The target is the sulfurtransferase TusA from Alphaproteobacteria.

Target sequence: MSAILYDLRGLKCPLPVLKTRRKMSSLPKGALIRVETTDPLAGIDIPHFCSEDGHELIEAEKTEAGHRFLIRKG

Starting antibody Fv, numbered sequentially along each chain: VH: EVQLVQSGAEVKKPGSSVKVSCKASGYTDDDEEESWVRQAPGQGLEWMGVIFPKSGNTNYAQKFQGRVTITADESTSTAYMELSSLRSEDTAVYYCARLEDNSKEDRYYWGQGTLVTVSS VL: NFMLTQPHSVSESPGKTVTISCTRSSGSIRGGLVQWYQQRPGSAPTTVIYENDGRTSGVPDRFSGSIDSSSNSASLTISGLKTEDEADYYCQSEGTSMKAWVFGGGTKLTVL

The predicted pose of the binder on its target:
Amino acid sequence: MSAILYDLRGLKCPLPVLKTRRKMSSLPKGALIRVETTDPLAGIDIPHFCSEDGHELIEAEKTEAGHRFLIRKG
Amino acid sequence: EVQLVQSGAEVKKPGSSVKVSCKASGYTDDDEEESWVRQAPGQGLEWMGVIFPKSGNTNYAQKFQGRVTITADESTSTAYMELSSLRSEDTAVYYCARLEDNSKEDRYYWGQGTLVTVSS
Amino acid sequence: NFMLTQPHSVSESPGKTVTISCTRSSGSIRGGLVQWYQQRPGSAPTTVIYENDGRTSGVPDRFSGSIDSSSNSASLTISGLKTEDEADYYCQSEGTSMKAWVFGGGTKLTVL
């Protein structure tokens, strides 16, 4: 089960969600992406984006520096 | 460091098709998108469509739906834009533009342009 | 879909500052990443600003991009204008629900 790694640490709102959406538009249905962020707002924005765009948020983990998300393309 | 080199200028008759190539060099493995944009003489930039080479997904501007086909050959790092049923108003410079998504310092690179002249 | 509206032309003297606006007609300007392209006569466009305010490597720091949610617009600001800045400038964004680019109509910058 191989996920694409997408490091968005250091980026601030609205970049994490907009860059995730753009990256995911290139992915086929069922693909996995692992997104890392440090902006506190990404903890709200990424889950909301997944719900809005119909993607499965498999994991959302708080890290020392921010968050890590595992998302399946819907 | 990415260079996009497009095929040469073409002169076409109305009703025919044109296929323009765009070859990338210095390319990395990152997921990328490639857009095709045209510019008629004295006019602004007009987006035609996009391909995501890794997935093969495409999206075309409604104006060109049914006439444009964008394809990619990953083995040669080359993408193609084919426009059919050409009209005189399709005379333009055609550009490829590619995103190199480096997560934090993305860059859009442009090819040099390909003049397509449609004349009777 | 939406449109991006730019002034048709702007002009200013060398050494001064100019701001080129890019107003989105529907939906929030923050809903898509904004790029700015420079095009000199006879040449392909080049990217000067990416992702709202990122400056492309090699572009002088007198070029800057910004977003204003209250006016629903993006701006390209060029300070310390030089004659080599004379070019056409295009903004571009993409819709959040579509993988499509939208270009502004372009702005001709004249440095007098």

All structures and binding effects described here are computed, not measured.

The first trial pairs VH L99G in CDR-H3 with VL G31E in CDR-L1, and predicted binding is sharply reduced. In the parent, the best design so far, VH Leu99 rests against the target's Arg22, while VL Gly31 grazes its Leu18. The variant cannot be placed reliably on the target, so its contacts are unknown. Removing the leucine side chain or putting a charge beside a hydrophobic residue could each be responsible, and both swaps are dropped.

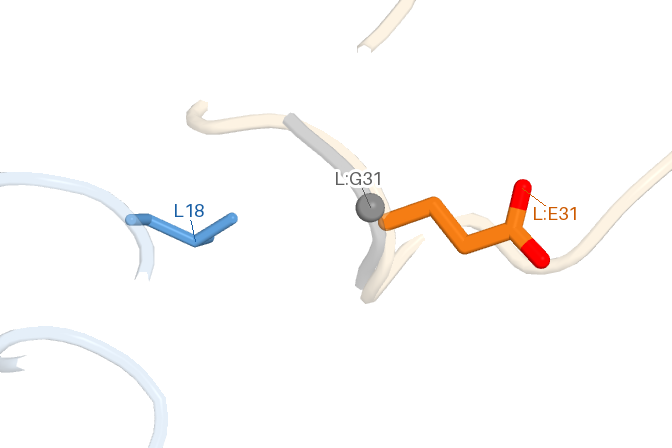
VL G31E beside target Leu18, with the old side chain in gray, the new one in orange and the target in blue. Each close-up shows one of several predicted models, with close polar atoms joined by dashes; the description keeps to bonds found in a majority of the models.

Next comes VH S103V in CDR-H3, which is predicted to be damaging. Valine keeps serine's packing against the target's Tyr6 and the backbone hydrogen bond to its Lys19, but has no hydroxyl to bond with the backbone of target Asp7. Neighboring VH Lys104 also loses its salt bridge to that aspartate, suggesting that the serine helps position this stretch of loop.

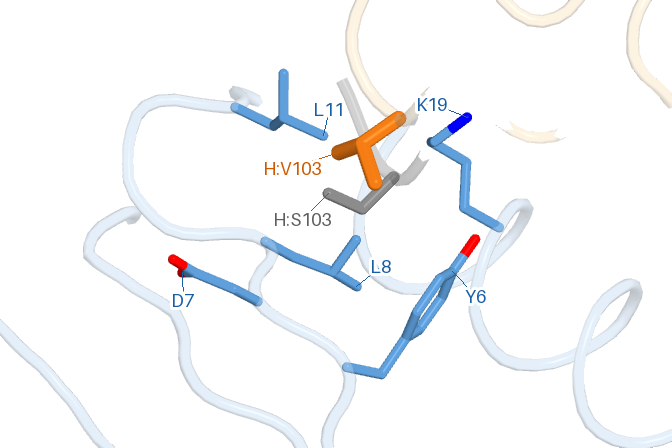
VH S103V with target Tyr6, Asp7, Leu8, Leu11 and Lys19.

With VL E94Y in CDR-L3, predicted binding is reduced. The glutamate only brushes the target's Arg22, and the tyrosine finds no lasting contact. That arginine gains a salt bridge with VH Glu33 but loses the one with VH Asp106. Removing a nearby negative charge may upset the arrangement of acids around it.

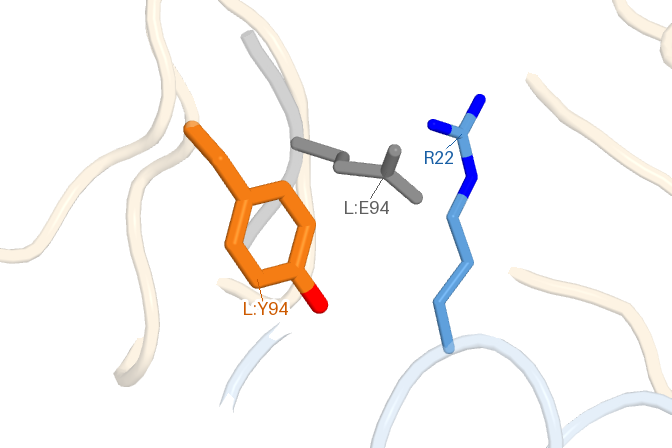
VL E94Y near target Arg22.

The fourth trial combines VH D31E in CDR-H1 with VH L99W, a pair predicted to be harmful. VH Asp31 lightly touches the target's Lys23 and Ser26, whereas the longer glutamate holds no steady contact. Tryptophan lies against target Arg22 as leucine does, but VH Lys104 lets go of target Asp7. The bulky ring may displace CDR-H3, though the swaps' effects cannot be separated.

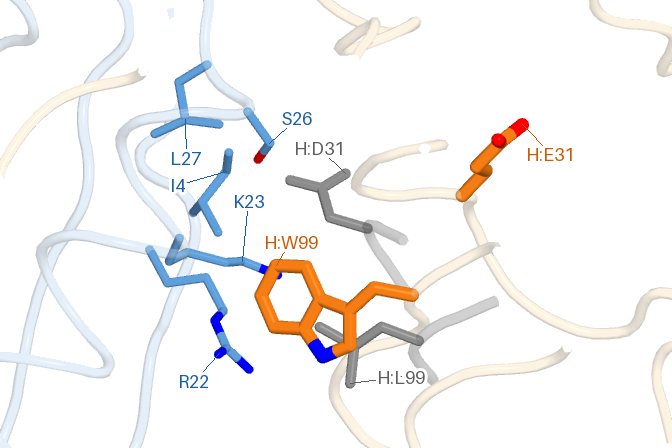
VH L99W and VH D31E with target Ile4, Arg22, Lys23, Ser26 and Leu27.

In CDR-H2, VH S55K is predicted to be damaging. Serine just reaches the target's Ser26 and Pro28, while lysine lies along that segment and hydrogen bonds to the backbone of target Ser25 and Leu27. However, its positive charge sits near the target's Lys73, and VH Ser103 and Lys104 lose their polar bonds to target Asp7. These costs appear to outweigh the extra local contact.

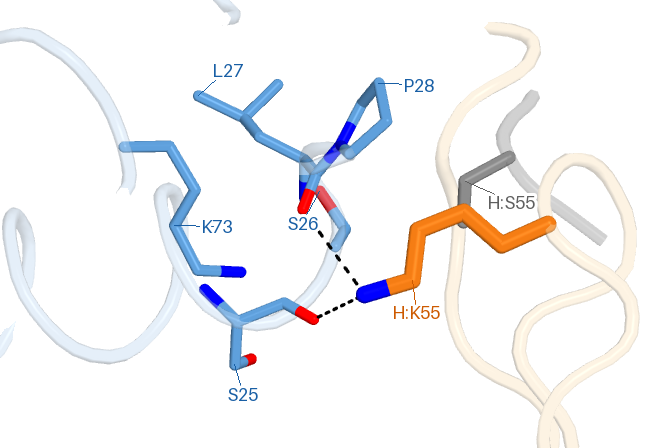
VH S55K with target Ser25, Ser26, Leu27, Pro28 and Lys73.

The swap VH D106W in CDR-H3 reduces predicted binding. Aspartate forms salt bridges with the target's Lys19 and Arg22, whereas tryptophan merely leans on the arginine. VH Asp101 picks up a bridge to target Lys19, but VH Lys104 loses its own to target Asp7. A neutral ring seems a poor substitute for a carboxylate on this basic helix.

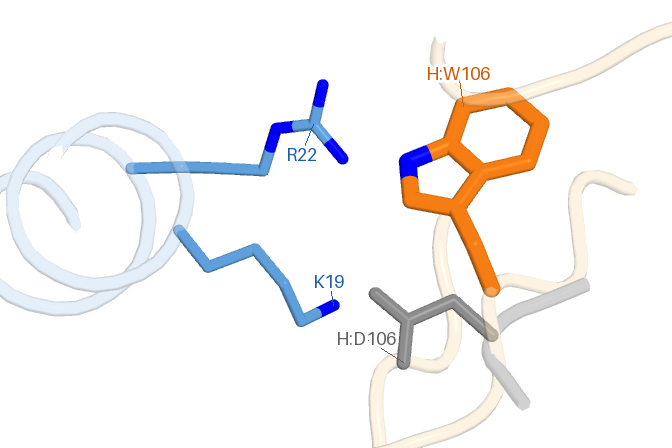
VH D106W with target Lys19 and Arg22.

The seventh trial joins VH F52Y in CDR-H2 with VL T96Y in CDR-L3, and predicted binding is improved. Both positions keep their target partners: Ser25 and Ser26 for VH Tyr52, and Arg21 for VL Tyr96. Elsewhere, VH Asp101 gains a salt bridge to target Arg22. An added hydroxyl may suit the polar serines, and a ring offers arginine a broader surface than threonine does, but neither swap can be credited alone. Both enter the new parent.

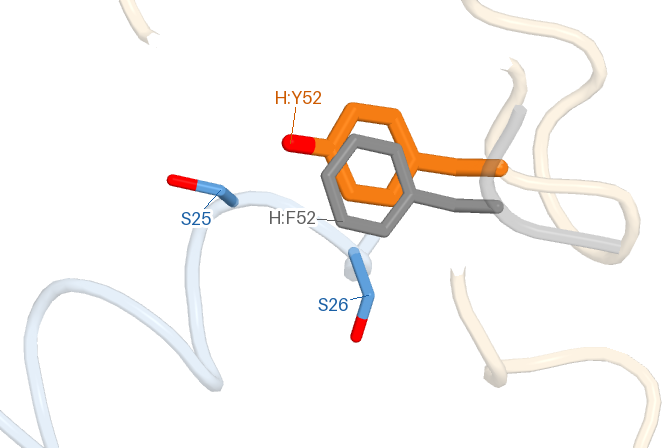
VH F52Y with target Ser25 and Ser26.

At the same CDR-H2 position, VH Y52N is predicted to be harmful. Tyrosine covers the target's Ser25 and Ser26, but the shorter asparagine only skims Ser26. Since phenylalanine also reaches both serines, the ring probably supplies packing that a small polar group cannot. Tyrosine stays.

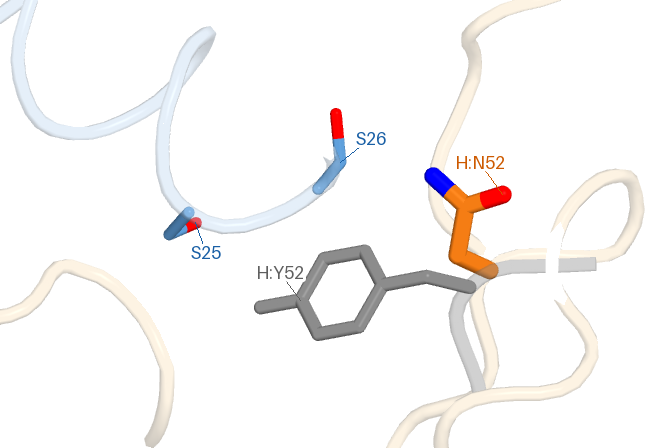
VH Y52N with target Ser25 and Ser26.

Combining VL Y96I and VL K99L in CDR-L3 greatly reduces predicted binding. Tyrosine's packing against the target's Arg21 gives way to a backbone hydrogen bond, with the isoleucine side chain settling on target Leu18. At VL position 99, lysine and leucine both make only glancing contact with target Ser25. VL Arg30 also comes away from target Pro14. Losing the ring is a plausible cause, but the trial does not isolate it.

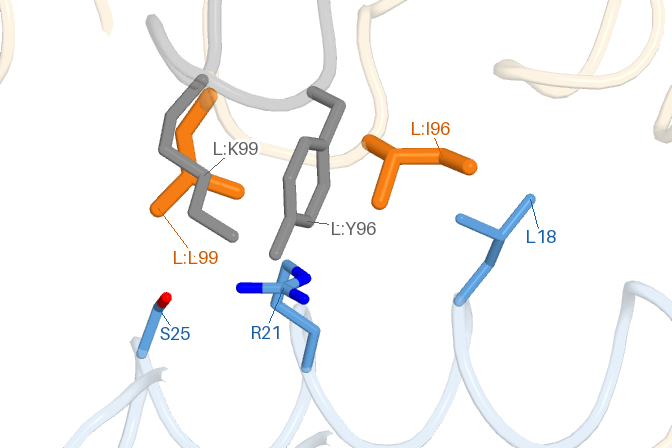
VL Y96I and VL K99L with target Leu18, Arg21 and Ser25, the old binder overlaid on the new pose.

The tenth trial, VH R107I in CDR-H3, is predicted to be advantageous. Neither side chain has a steady contact with the target, so the effect is probably indirect, perhaps through the loop's shape or the removal of a positive charge near a basic surface. VH Asp101 leaves the target's Tyr6 and Arg22 for a salt bridge with its Lys23. Meanwhile, VH Asp106 gains a hydrogen bond to target Tyr6, and VL Leu33 reaches target Leu15. The isoleucine is carried forward.

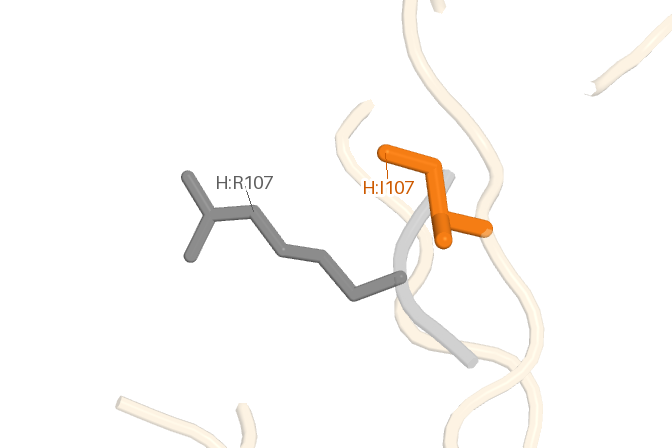
VH R107I, with no target residue close enough to be drawn.

In CDR-L1, VL R30V reduces predicted binding. Arginine hydrogen bonds to the backbone of the target's Cys13 and lies against its Pro14. Valine is short and has no side-chain donor, leaving only faint contact with target Pro14 and Leu18. Holding this target loop seems to take both reach and a polar tip.

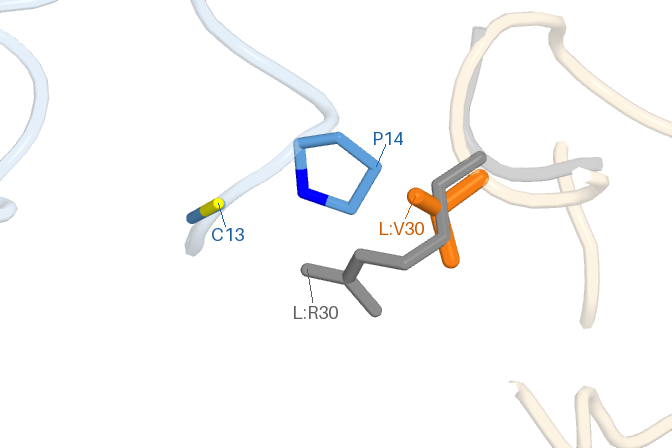
VL R30V with target Cys13 and Pro14.

Further along CDR-L1, VL G32V is predicted to be damaging. Valine, like glycine, hardly engages the target's Leu18. Its neighbors lose contacts, with VL Arg30 parting from target Pro14 and VL Leu33 from target Leu15. Glycine may allow a backbone shape that a branched residue resists.

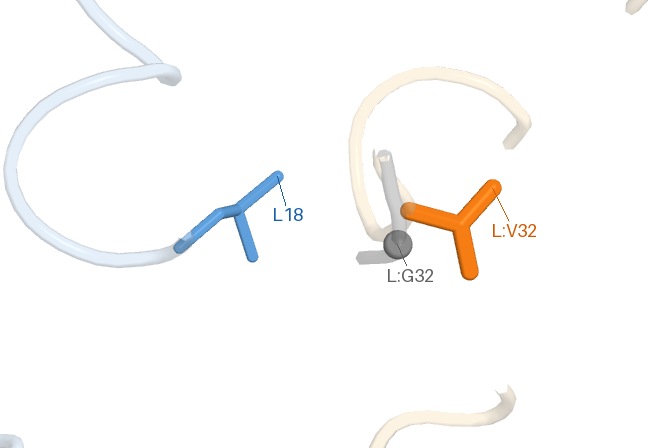
VL G32V near target Leu18.

The next trial pairs VH D30P in CDR-H1 with VL L33F in CDR-L1, and is predicted to be very harmful. VH position 30 has no lasting target contact before or after. VL Leu33 nestles against the target's Leu15, Leu18 and Lys19, and phenylalanine extends this to its Arg22, while VH Ser103 loses its hydrogen bond to target Asp7. Either proline's rigid backbone or the larger ring could be at fault.

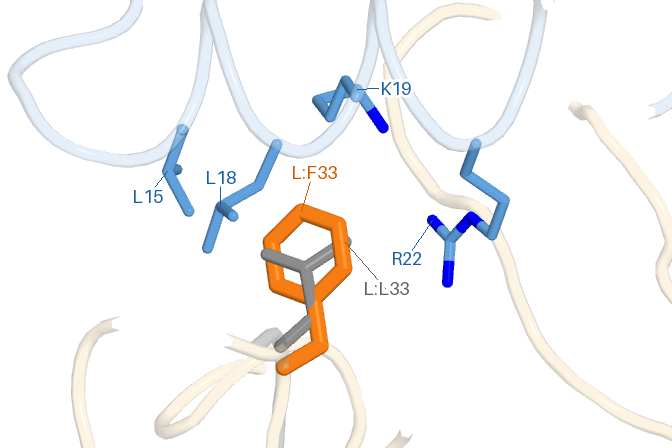
VL L33F with target Leu15, Leu18, Lys19 and Arg22.

The CDR-H2 swap VH K54L is predicted to be helpful. Lysine has no steady partner in the parent, whereas leucine settles against the nonpolar ring of the target's Pro28. The swap also removes a positive charge that approaches target Lys23 in several earlier variants. These changes seem to outweigh the loss of the hydrogen bond and packing that VL Tyr96 makes with target Asp53 in the parent. The leucine is kept.

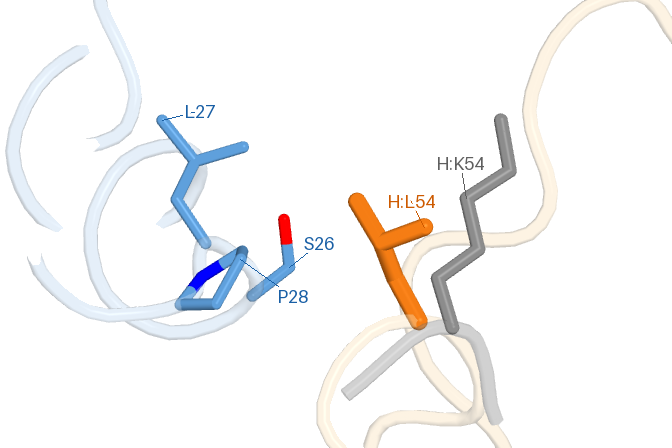
VH K54L with target Ser26, Leu27 and Pro28.

When VL L33F is made alone on this parent, predicted binding is sharply reduced. Leucine and phenylalanine both contact the target's Leu15, Leu18, Lys19 and Arg22, so the losses show up elsewhere. VH Asp106 gives up its hydrogen bond to target Tyr6, and VL Arg30 releases target Cys13 and Pro14. The ring may be too bulky for this spot, which could also account for the earlier result with VH D30P. Leucine stays.

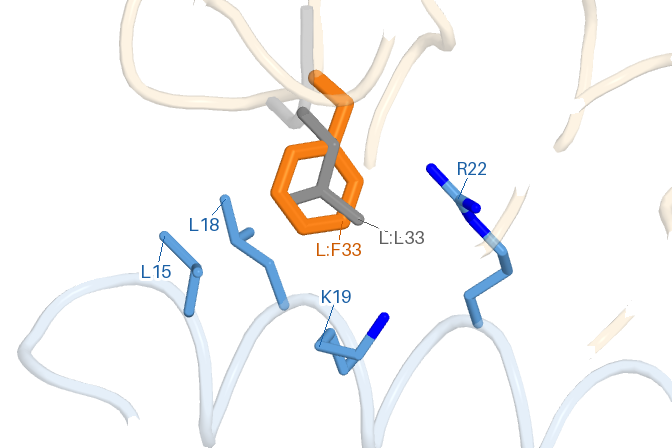
VL L33F as a single swap, with target Leu15, Leu18, Lys19 and Arg22.

The best design overall carries VH F52Y, K54L and R107I together with VL T96Y. Its predicted binding is greatly improved over the start, and its interface is modelled with confidence.

Final design: VH: EVQLVQSGAEVKKPGSSVKVSCKASGYTDDDEEESWVRQAPGQGLEWMGVIYPLSGNTNYAQKFQGRVTITADESTSTAYMELSSLRSEDTAVYYCARLEDNSKEDIYYWGQGTLVTVSS VL: NFMLTQPHSVSESPGKTVTISCTRSSGSIRGGLVQWYQQRPGSAPTTVIYENDGRTSGVPDRFSGSIDSSSNSASLTISGLKTEDEADYYCQSEGYSMKAWVFGGGTKLTVL

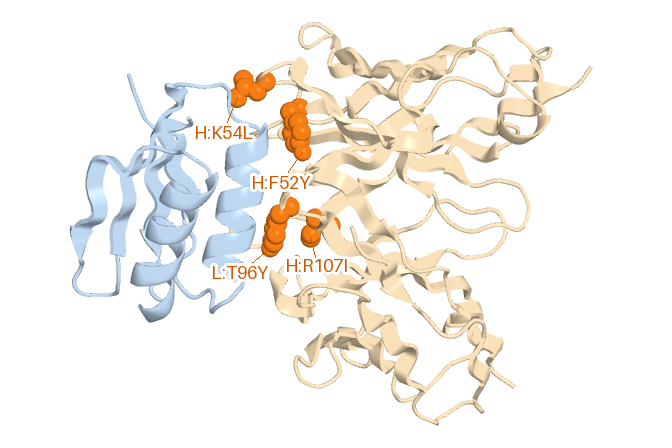
The whole final complex, with the target in pale blue, the binder in pale orange and side chains that differ from the start as orange spheres.

Against TusA, the predictions favor acidic side chains facing the basic helix. VH Asp106 and VL Glu51 form salt bridges with the target's Lys19 and Arg22, while VH Glu32 and Asp101 pair with its Lys23. Medium-sized hydrophobic residues complete this core, with VH Leu99 against target Arg22 and VL Leu33 spanning the target's Leu15, Leu18, Lys19 and Arg22.

Around the core, the favored design places aromatic rings at VH position 52, over target Ser25 and Ser26, and at VL position 96, against target Arg21. A nonpolar residue at VH position 54 meets target Pro28. Long basic side chains belong where they have specific partners: VH Lys104 with the target's Asp7 and Arg9 backbone, and VL Arg30 with its Cys13 backbone and Pro14. The predictions also prefer serine to valine at VH position 103, beside target Tyr6, and isoleucine to arginine at VH position 107, away from direct contact.

They argue against extra bulk at VL positions 32 and 33, aromatic replacements for the acids near target Arg22, shorter side chains at VH position 52 or VL position 30, and lysine at VH positions 54 and 55. A swap that adds contacts of its own can still reduce predicted binding, so the rest of the interface needs checking too.